# Minibinder design against a Thermoleophilia nucleotidyltransferase domain-containing protein

Target sequence: MRETGGVTKVDAGTSVPPIGALERDRLARALDRDHVVAGMLFGSQAAGHAGALSDIDIAVWLDPELPGEERIALRRDLSLAAIEALGTDEIDMVVLNGAPPLLRHRVLAGGTRLFDRDPRARVRLETKAMLDYFDTAPLRQVLAAGRRRRIEEERFGRR

Starting binder: MREEFRERLIKLGKKFPRIVQRLKKSDDDRDLVEVLKPIERRVDYILHSGDGPSPESIEFVFRVLRDVADQFEE

This is the structural model for those sequences.
């Protein structure tokens, strides 16, 4: 975007995250290990615009058979591996297996895949997360948010 | 949401009984079969309840189900 210097809106059309292809590959290799099913970037990194101060939002699916204590330890180990791979501690590591349905939805709807170590387990986990999202209260909140946005877009509702 | 998007999601959901039948041929896929088995019913229920889902919810469902269908469709 060299022709549009100093533009405040130039980032809206860019799909390039602040971490480049080499960093993404290093990150994927660091996280692609036993008991990790798949990994994703989400948040501003996945949307293709990350300010200089944005955290790097990472989400993982872990082995659903992994006991809770081992899951906690693995999350910590993965966070450390991500910090080493990227050279920054501005990392947010989310384990999707225990995450609230709304967070799962945000990650799955807007995230970008880093790696997929076990495609069949991933598909099972993500389909179940989708079903849980629709079978619980978060589905009603999403529907209400859509109605609120439509009302806010109408001329009457804002004035 | 338009009727066109509703029809596309219904059509996508209708692929799942066939996918499930194919997967039932292998014991390795038992857990996956149980998760996928209700998909057609759940899509139908979501589309016919209340005011209908938000565009964001439809997009979410499309992304998940299409990815699954693409993985297991011949």
């Amino acid at each position: 975007m060299r022709e549009t210097g100093g533009v405040t809106k130039v980032d809206a059309g860019t799909s390039v995250p602040p971490i480049g292809a080499l960093e993404r590959d290093r990150l994927a290799r660091a996280l692609d290990r036993d008991h990790v099913v798949a990994g994703m970037l989400f948040g501003s990194q996945a949307a293709g615009h990350a300010g200089a101060l944005s955290d790097i939002d990472i989400a993982v699916w872990l082995d659903p058979e992994l006991p809770g204590e081992e899951r906690i330890a693995l999350r910590r180990d993965l966070s450390l591996a991500a910090i080493e791979a990227l050279g920054t501690d501005e990392i947010d590591m989310v384990v999707l297996n225990g995450a609230p349905p709304l967070l799962r939805h945000r990650v799955l709807a807007g995230g970008t895949r880093l790696f997929d170590r076990d495609p069949r387990a991933r598909v099972r986990l993500e389909t179940k997360a989708m079903l849980d999202y629709f079978d619980t209260a978060p589905l009603r909140q999403v529907l209400a948010a859509g109605r609120r946005r439509r009302i806010e877009e109408e001329r009457f509702g804002r004035r | 949401m338009r009727e066109e998007f509703r029809e596309r999601l219904i059509k996508l959901g209708k692929k799942f009984p066939r996918i499930v039948q194919r997967l039932k041929k292998s014991d390795d896929d038992r857990d996956l079969v149980e998760v996928l088995k209700p998909i057609e019913r759940r899509v139908d229920y979501i589309l016919h309840s209340g005011d209908g889902p938000s565009p964001e919810s439809i997009e979410f469902v499309f992304r998940v189900l299409r990815d699954v269908a693409d993985q297991f469709e011949e």

All structures and binding outcomes here were predicted from modeled interfaces, and none was measured.

## Round 1: L32E/L36S/Q71E

With L32E/L36S/Q71E, predicted binding deteriorated relative to the running best, at this point the starting binder. L32 had packed on target V123, while L36 grazed target T127 and Q71 lay at the edge of target P119, R122 and V123. The variant could not be placed reliably, perhaps because it gave up two hydrophobic side chains on helix 2.

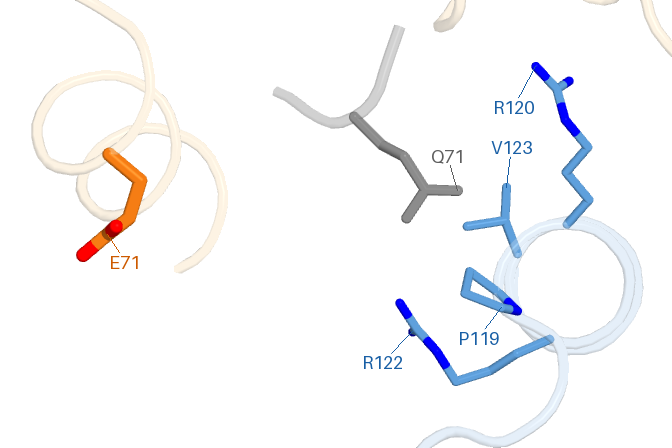
Q71E overlaid on the earlier pose by target P119, R120, R122 and V123, with the old side chain gray, the new one orange and target residues blue. Here and below, any dashes link polar atoms that lie close in one sampled model; only those that persist from model to model count as bonds in the text.

## Round 2: P38V/S57L/F72D

P38V/S57L/F72D greatly reduced predicted target engagement, and no dependable pose emerged. P38 had made no steady contact, S57 had rested on target F134, and F72 had covered target R120 and V123. Leucine may have crowded position 57, or aspartate may have been a poor substitute for the ring's nonpolar surface.

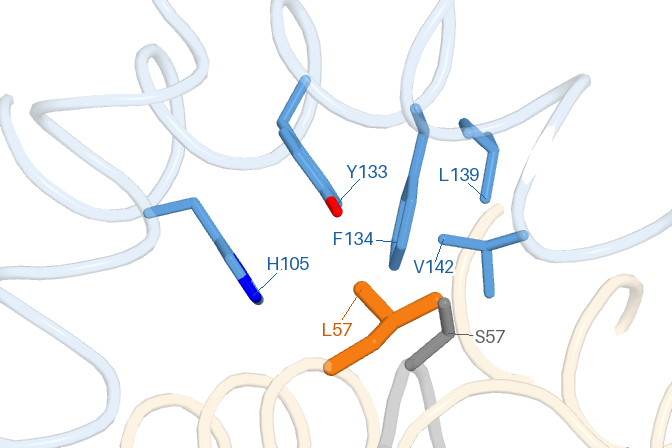
S57L near target H105, Y133 and F134.

## Round 3: R42Y/F60L/F72I

R42Y/F60L/F72I strongly destabilized the modeled complex, leaving its arrangement uncertain. R42 had packed on target L131 and formed a salt bridge with D135. F60 had filled a broad patch of target H105, L108, A109, M130, Y133 and F134. Both phenylalanines shrank as the salt bridge was removed, so no single change could be blamed.

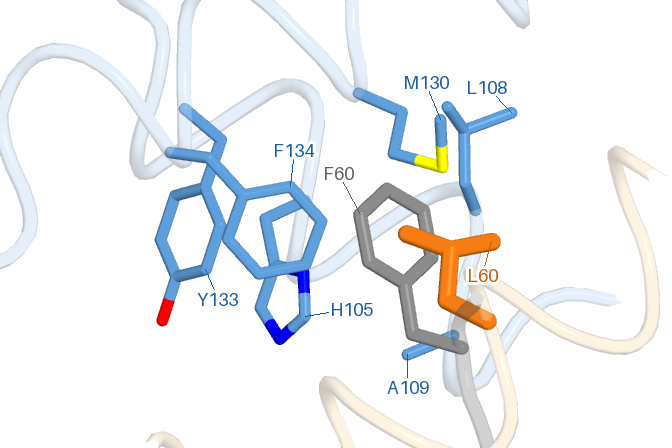
F60L among target H105, L108, A109, M130, Y133 and F134.

## Round 4: V64L/L65E/F72Y

Predicted binding fell far below the running best with V64L/L65E/F72Y. V64 and L65, on helix 3, had both packed on target M130. Putting a charge beside that methionine was a plausible cause, although the model gave no trustworthy pose in which to check it.

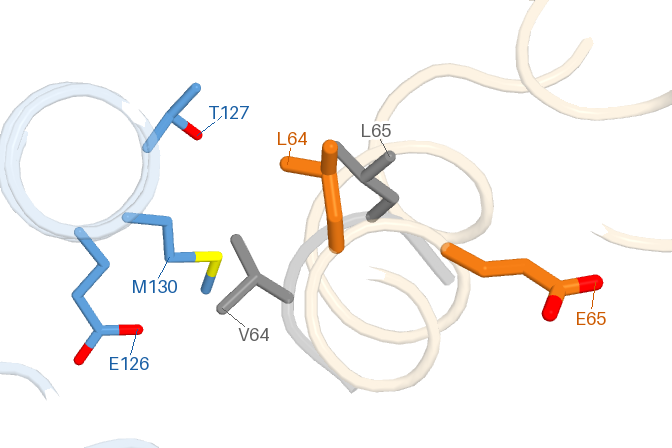
V64L/L65E beside target E126, T127 and M130.

## Round 5: D67K/V68Y/F72W

Computed engagement was much reduced by D67K/V68Y/F72W, and the binder found no clear placement. D67 had paired with target R122 while sitting near E126, so lysine would trade one like-charge neighbor for another. V68 and F72 had both packed on target V123, where larger rings may not have fitted.

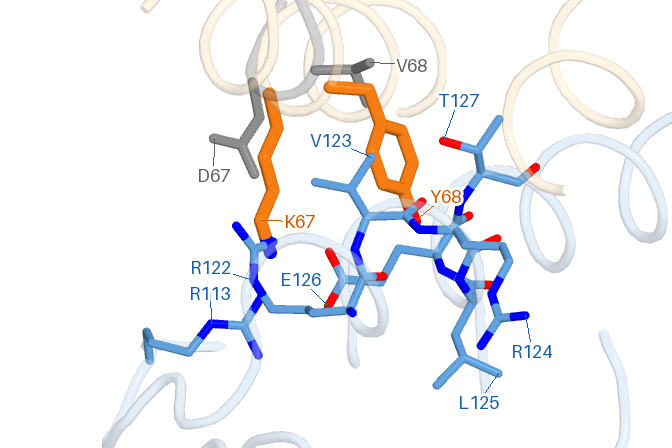
D67K/V68Y overlaid on the earlier pose near target R122, V123 and E126.

## Round 6: R42E/G52Y/R63V

R42E/G52Y/R63V was predicted to destabilize the complex severely. The pose was unresolved, but the chemistry suggested reasons. Glutamate would repel R42's former partner, target D135, and valine could not reproduce R63's hydrogen bond to the backbone of target A109. The loop residue G52 had only brushed target L143.

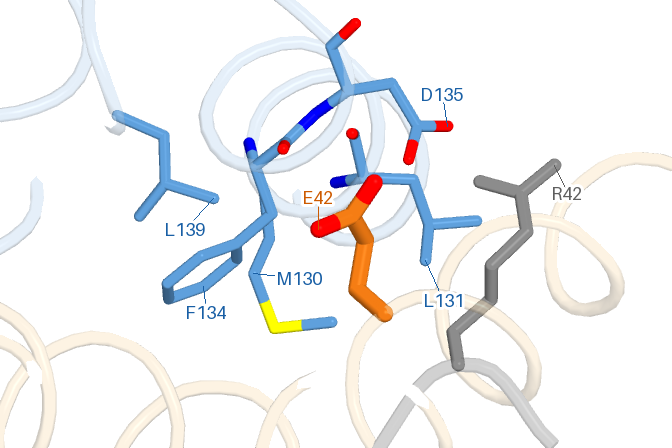
R42E overlaid on the earlier pose near target L131, F134 and D135.

## Round 7: E56S/V64Y/L65A

For E56S/V64Y/L65A, modeled binding deteriorated sharply against the running best, with no credible pose. E56 had made only glancing contact with target H105. The other changes enlarged one side chain on target M130 and trimmed its neighbor, which may have spoiled the fit around that methionine.

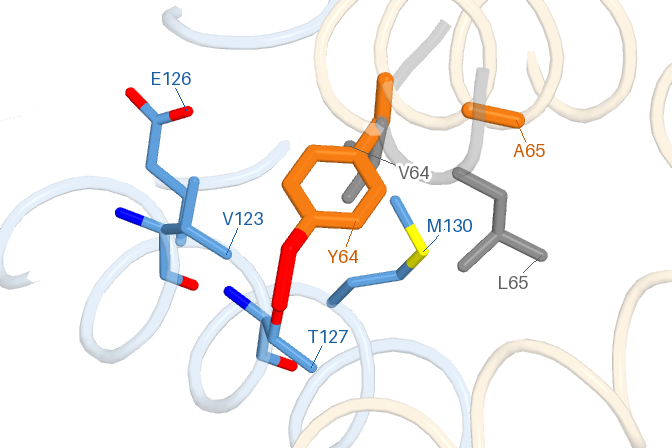
V64Y/L65A near target E126, T127 and M130.

## Round 8: L23R/E56I/S57A

L23R/E56I/S57A cut predicted engagement heavily and left the binder's position in doubt. L23, on helix 1, had skimmed target R120, E56 had skimmed target H105, and S57 had packed on target F134. These modest contacts did not explain so large a loss. Arginine might instead have disturbed the binder's own fold.

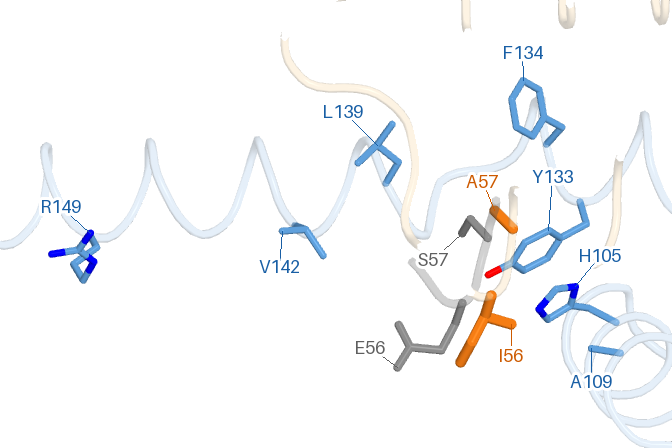
E56I/S57A near target H105, A109 and F134.

## Round 9: L36A/E56F/D67G

L36A/E56F/D67G markedly destabilized the predicted complex, which again lacked a reliable pose. L36 and E56 had been marginal contacts. Glycine removed the group that paired D67 with target R122, and its flexibility may also have weakened helix 3. The starting binder remained the running best.

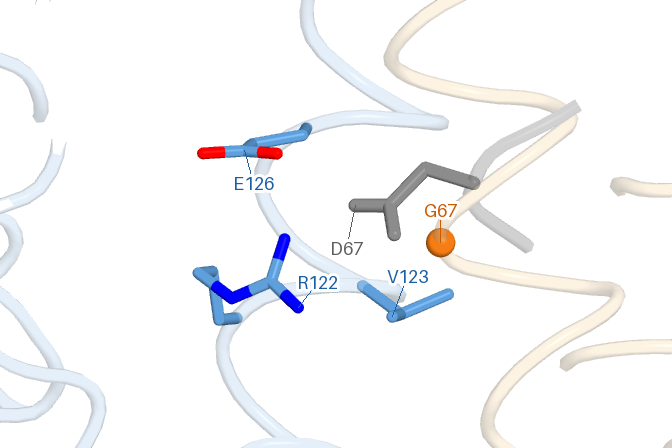
D67G beside target R122, V123 and E126.

## Round 10: E34R/S57T/F60L

With E34R/S57T/F60L, predicted binding improved on the running best, and all three changes were carried forward. Position 34 made no steady contact before or after. Where S57 had touched target F134, T57 packed against target H105 and hydrogen-bonded to it, using a side chain that offers both a methyl and a hydroxyl. L60 covered less than F60, packing on target L108 and A109.

The binder shifted, and R63 gained a hydrogen bond to the backbone of target L108, while D29 lost its salt bridge with target R120. F60L had also been in the much poorer variant of round 3, so its value seemed to depend on the accompanying changes.

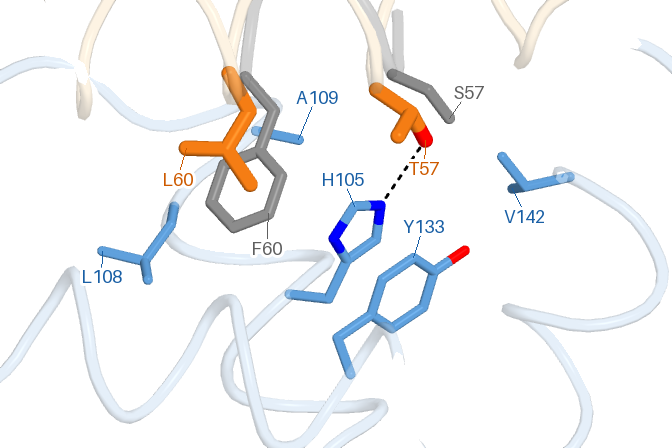
S57T/F60L near target H105, L108 and A109, with the old binder overlaid on the new pose.

## Round 11: V35N/R42Y/V64I

V35N/R42Y/V64I improved computed engagement and became the running best, with another shift in pose. N35 kept V35's contact with target L131 but not T127. Y42 gave up the salt bridge with target D135 and packed on target F134 and L139, a nonpolar surface suited to a ring. The slightly larger I64 added target E126 to its contacts with T127 and M130. Broader packing may have outweighed the lost charge pair.

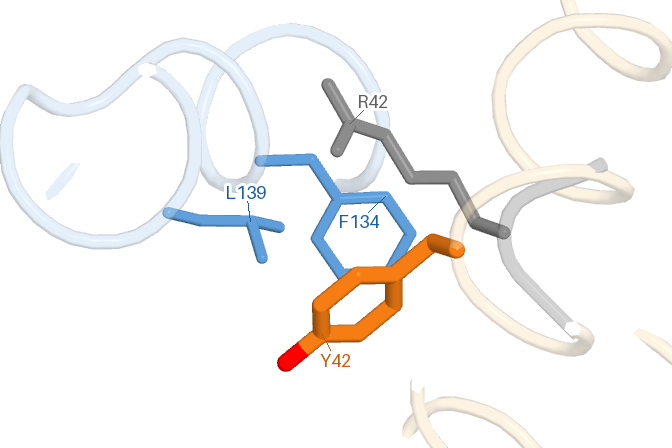
R42Y beside target F134 and L139, with the old binder overlaid on the new pose.

## Round 12: I19E/L23Y/P38R

I19E/L23Y/P38R greatly destabilized the modeled complex, and no convincing pose was found. P38 had packed on target L131, but I19 and L23 had no steady target contact. The interface offered little explanation. A charge and a bulky ring in helix 1 may have disrupted the binder's core.

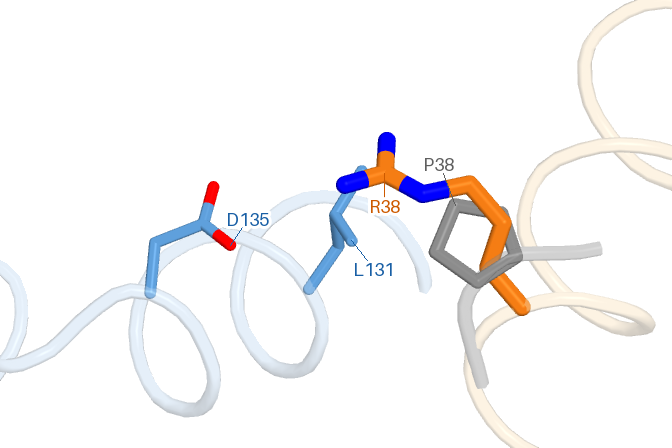
P38R overlaid on the earlier pose near target L131 and D135.

## Round 13: E40I/R41K/I64R

Relative to the running best, E40I/R41K/I64R weakened predicted binding. Neither I40 nor K41 held a steady target contact. R64 formed a salt bridge with target E126 and still packed on M130, but it lost T127 and brought positive charge near target R122. The pose moved and T57 lost its hold on target H105, so the new salt bridge apparently did not cover the costs.

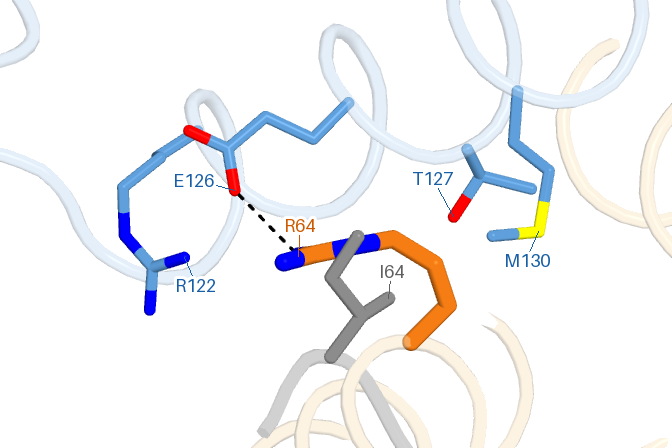
I64R among target R122, E126, T127 and M130.

## Round 14: P38R/I39M/E40W

P38R/I39M/E40W greatly improved predicted engagement and was adopted as the running best. R38 kept the packing on target L131 and added a salt bridge with D135, giving that aspartate a positive partner again. Flexible M39 touched the same target residues as I39 (T127, M130, L131 and F134), and W40 had no steady contact.

Elsewhere, Y42 gained packing on target L131, while F72 lost target V123 and R124. The salt bridge was a plausible contributor, though never tested alone. Its presence here made the helix 1 changes the likelier problem in round 12.

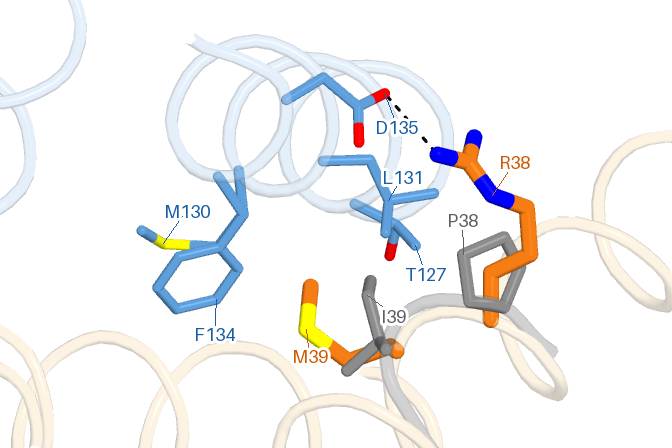
P38R/I39M near target T127, M130, L131, F134 and D135.

## Round 15: L60V/Q71I/F72Q

L60V/Q71I/F72Q destabilized the complex in the prediction. V60 still reached target L108, A109 and M130. I71 kept Q71's packing on target P119, R120 and V123 but lacked its backbone hydrogen bond to R120, and Q72 only grazed that arginine, on which F72 had packed. M39, V61 and I64 also lost contacts, suggesting a looser central fit despite gains around binder residues 28 to 32.

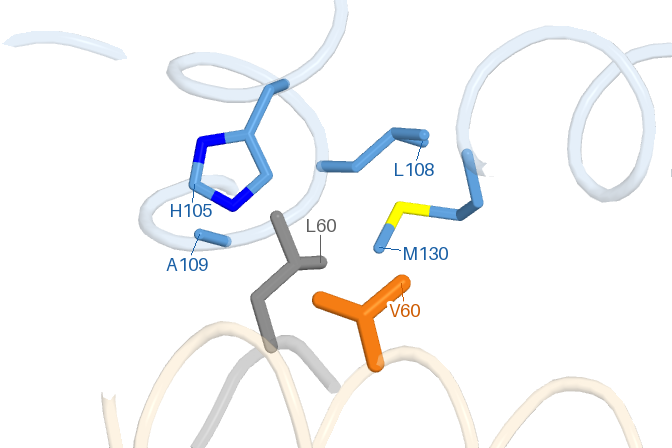
L60V near target L108, A109 and M130.

## Round 16: N35M/D67E/Q71Y

With N35M/D67E/Q71Y, predicted binding dropped far below the running best. M35 added packing on target K128, and the longer E67 bridged to target R113 as well as R122. However, Y71 packed only on target P119, without the backbone hydrogen bond to R120, and M39 lost target L131 and F134. Added peripheral contacts seemed unable to replace these.

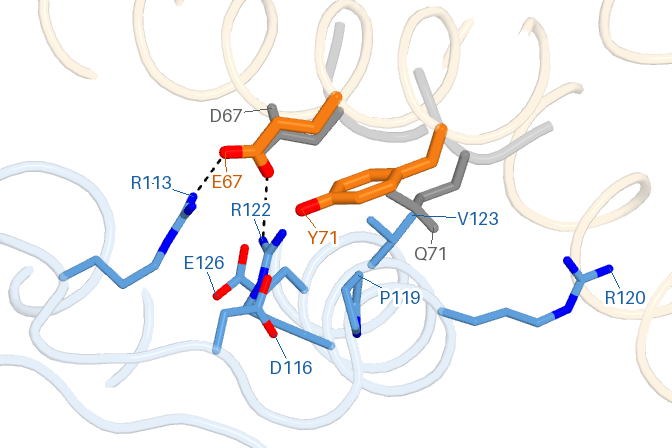
D67E/Q71Y near target R113, P119, R120, R122 and V123.

## Round 17: L32M/R38A/Y45F

L32M/R38A/Y45F reduced modeled engagement. M32 matched L32's packing on target R124 and T127. A38 still touched target L131 but could not pair with D135, and M39 lost L131. Y45 had packed on target V142, L143 and G146, whereas F45 lay on L139 and L143. The result fitted a useful role for the R38 salt bridge without isolating it.

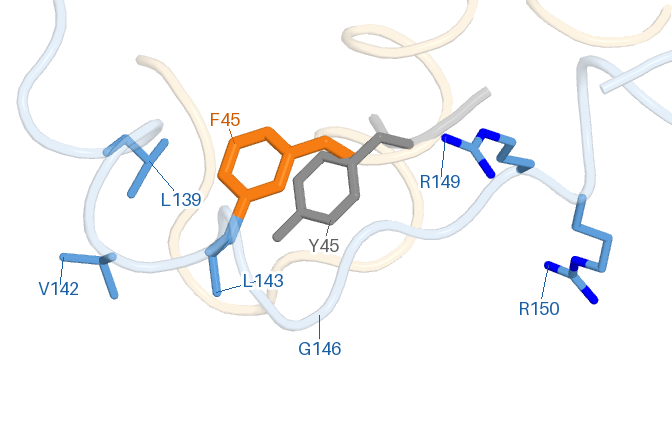
Y45F near target L139, V142, L143 and G146.

## Round 18: M39F/D44E/Q71W

M39F/D44E/Q71W was predicted to destabilize the complex substantially. Position 44 made no steady contact in either form. F39 lost target T127, and W71 lost target P119 and the backbone hydrogen bond to R120. The pose shifted, and V61, I64 and V68 lost target M130, T127 and V123, respectively. The rigid rings may have pushed helix 3 out of place.

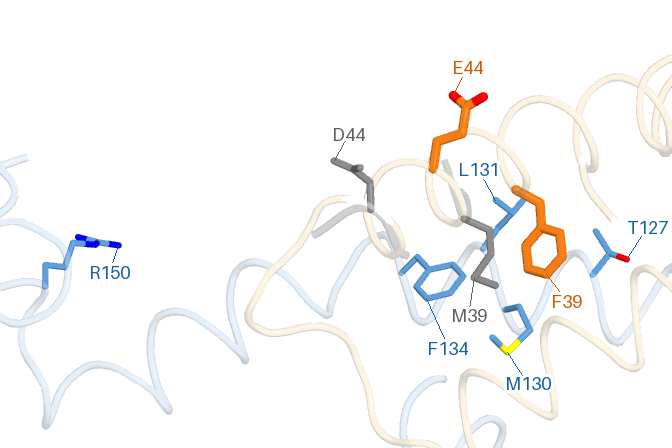
M39F/D44E, with target T127, M130, L131, F134 and R150 shown.

## Round 19: V33A/V68I/Q71L

Predicted binding deteriorated against the running best with V33A/V68I/Q71L. Position 33 stayed off the interface, and I68 packed on target V123 as V68 had. L71 kept target P119 and V123 but lost both packing and hydrogen bonding with R120. M39 lost target L131 and F134, and I64 lost T127, again suggesting a loosened center.

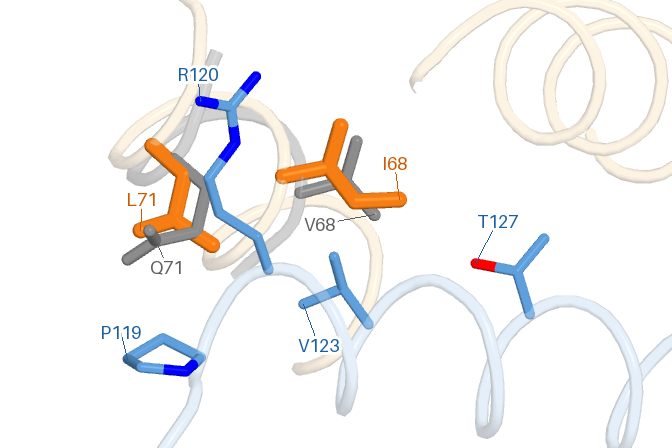
V68I/Q71L near target P119, R120, V123 and T127.

## Final design

The best design came from round 14. It carried E34R/V35N/P38R/I39M/E40W/R42Y/S57T/F60L/V64I, had a confidently modeled interface, and was predicted to bind far better than the starting binder.

Final sequence: MREEFRERLIKLGKKFPRIVQRLKKSDDDRDLVRNLKRMWRYVDYILHSGDGPSPETIELVFRILRDVADQFEE

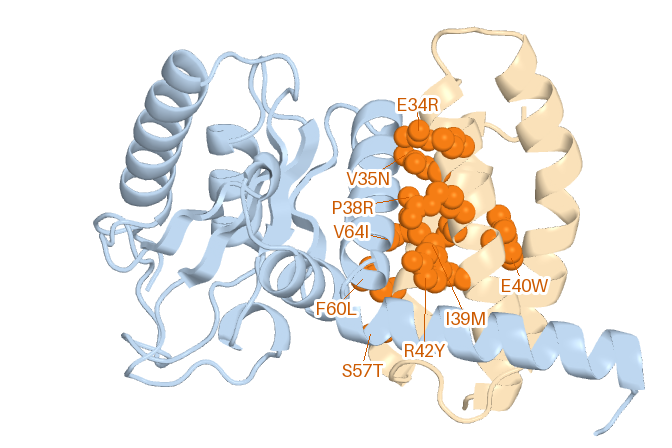
The whole final complex, with the target pale blue, the binder pale orange and side chains that differ from the start as orange spheres.

## What this target wants from a binder

The predictions favored hydrophobic packing from helices 2 and 3 across target T127, M130, L131 and F134. Medium-sized side chains suited this center (binder M39, I46, V61 and I64), with the ring of Y42 on target L131 and F134. Binder Y45 extended the interface to target V142, L143 and G146, L60 covered target L108 and A109, and L32 and V68 packed around target V123 and R124.

Around that center, the models favored matched polar groups. These were a positive side chain at 38 and a tyrosine hydroxyl at 42 for target D135, a small hydroxyl residue at 57 for target H105, arginine at 63 for the backbone of target L108 and A109, and acids at 29 and 67 for target R124 and R122. Q71 and F72 were best left against target R120, since every variant that replaced either was predicted to bind less well.

The predictions argued against large rings at 39, 64, 68 or 71, charges at 64 or 65, disruption of the hydrophobic residues of helix 1, and peripheral gains made at the expense of central packing. Because changes always came in groups, each of these preferences remained an inference.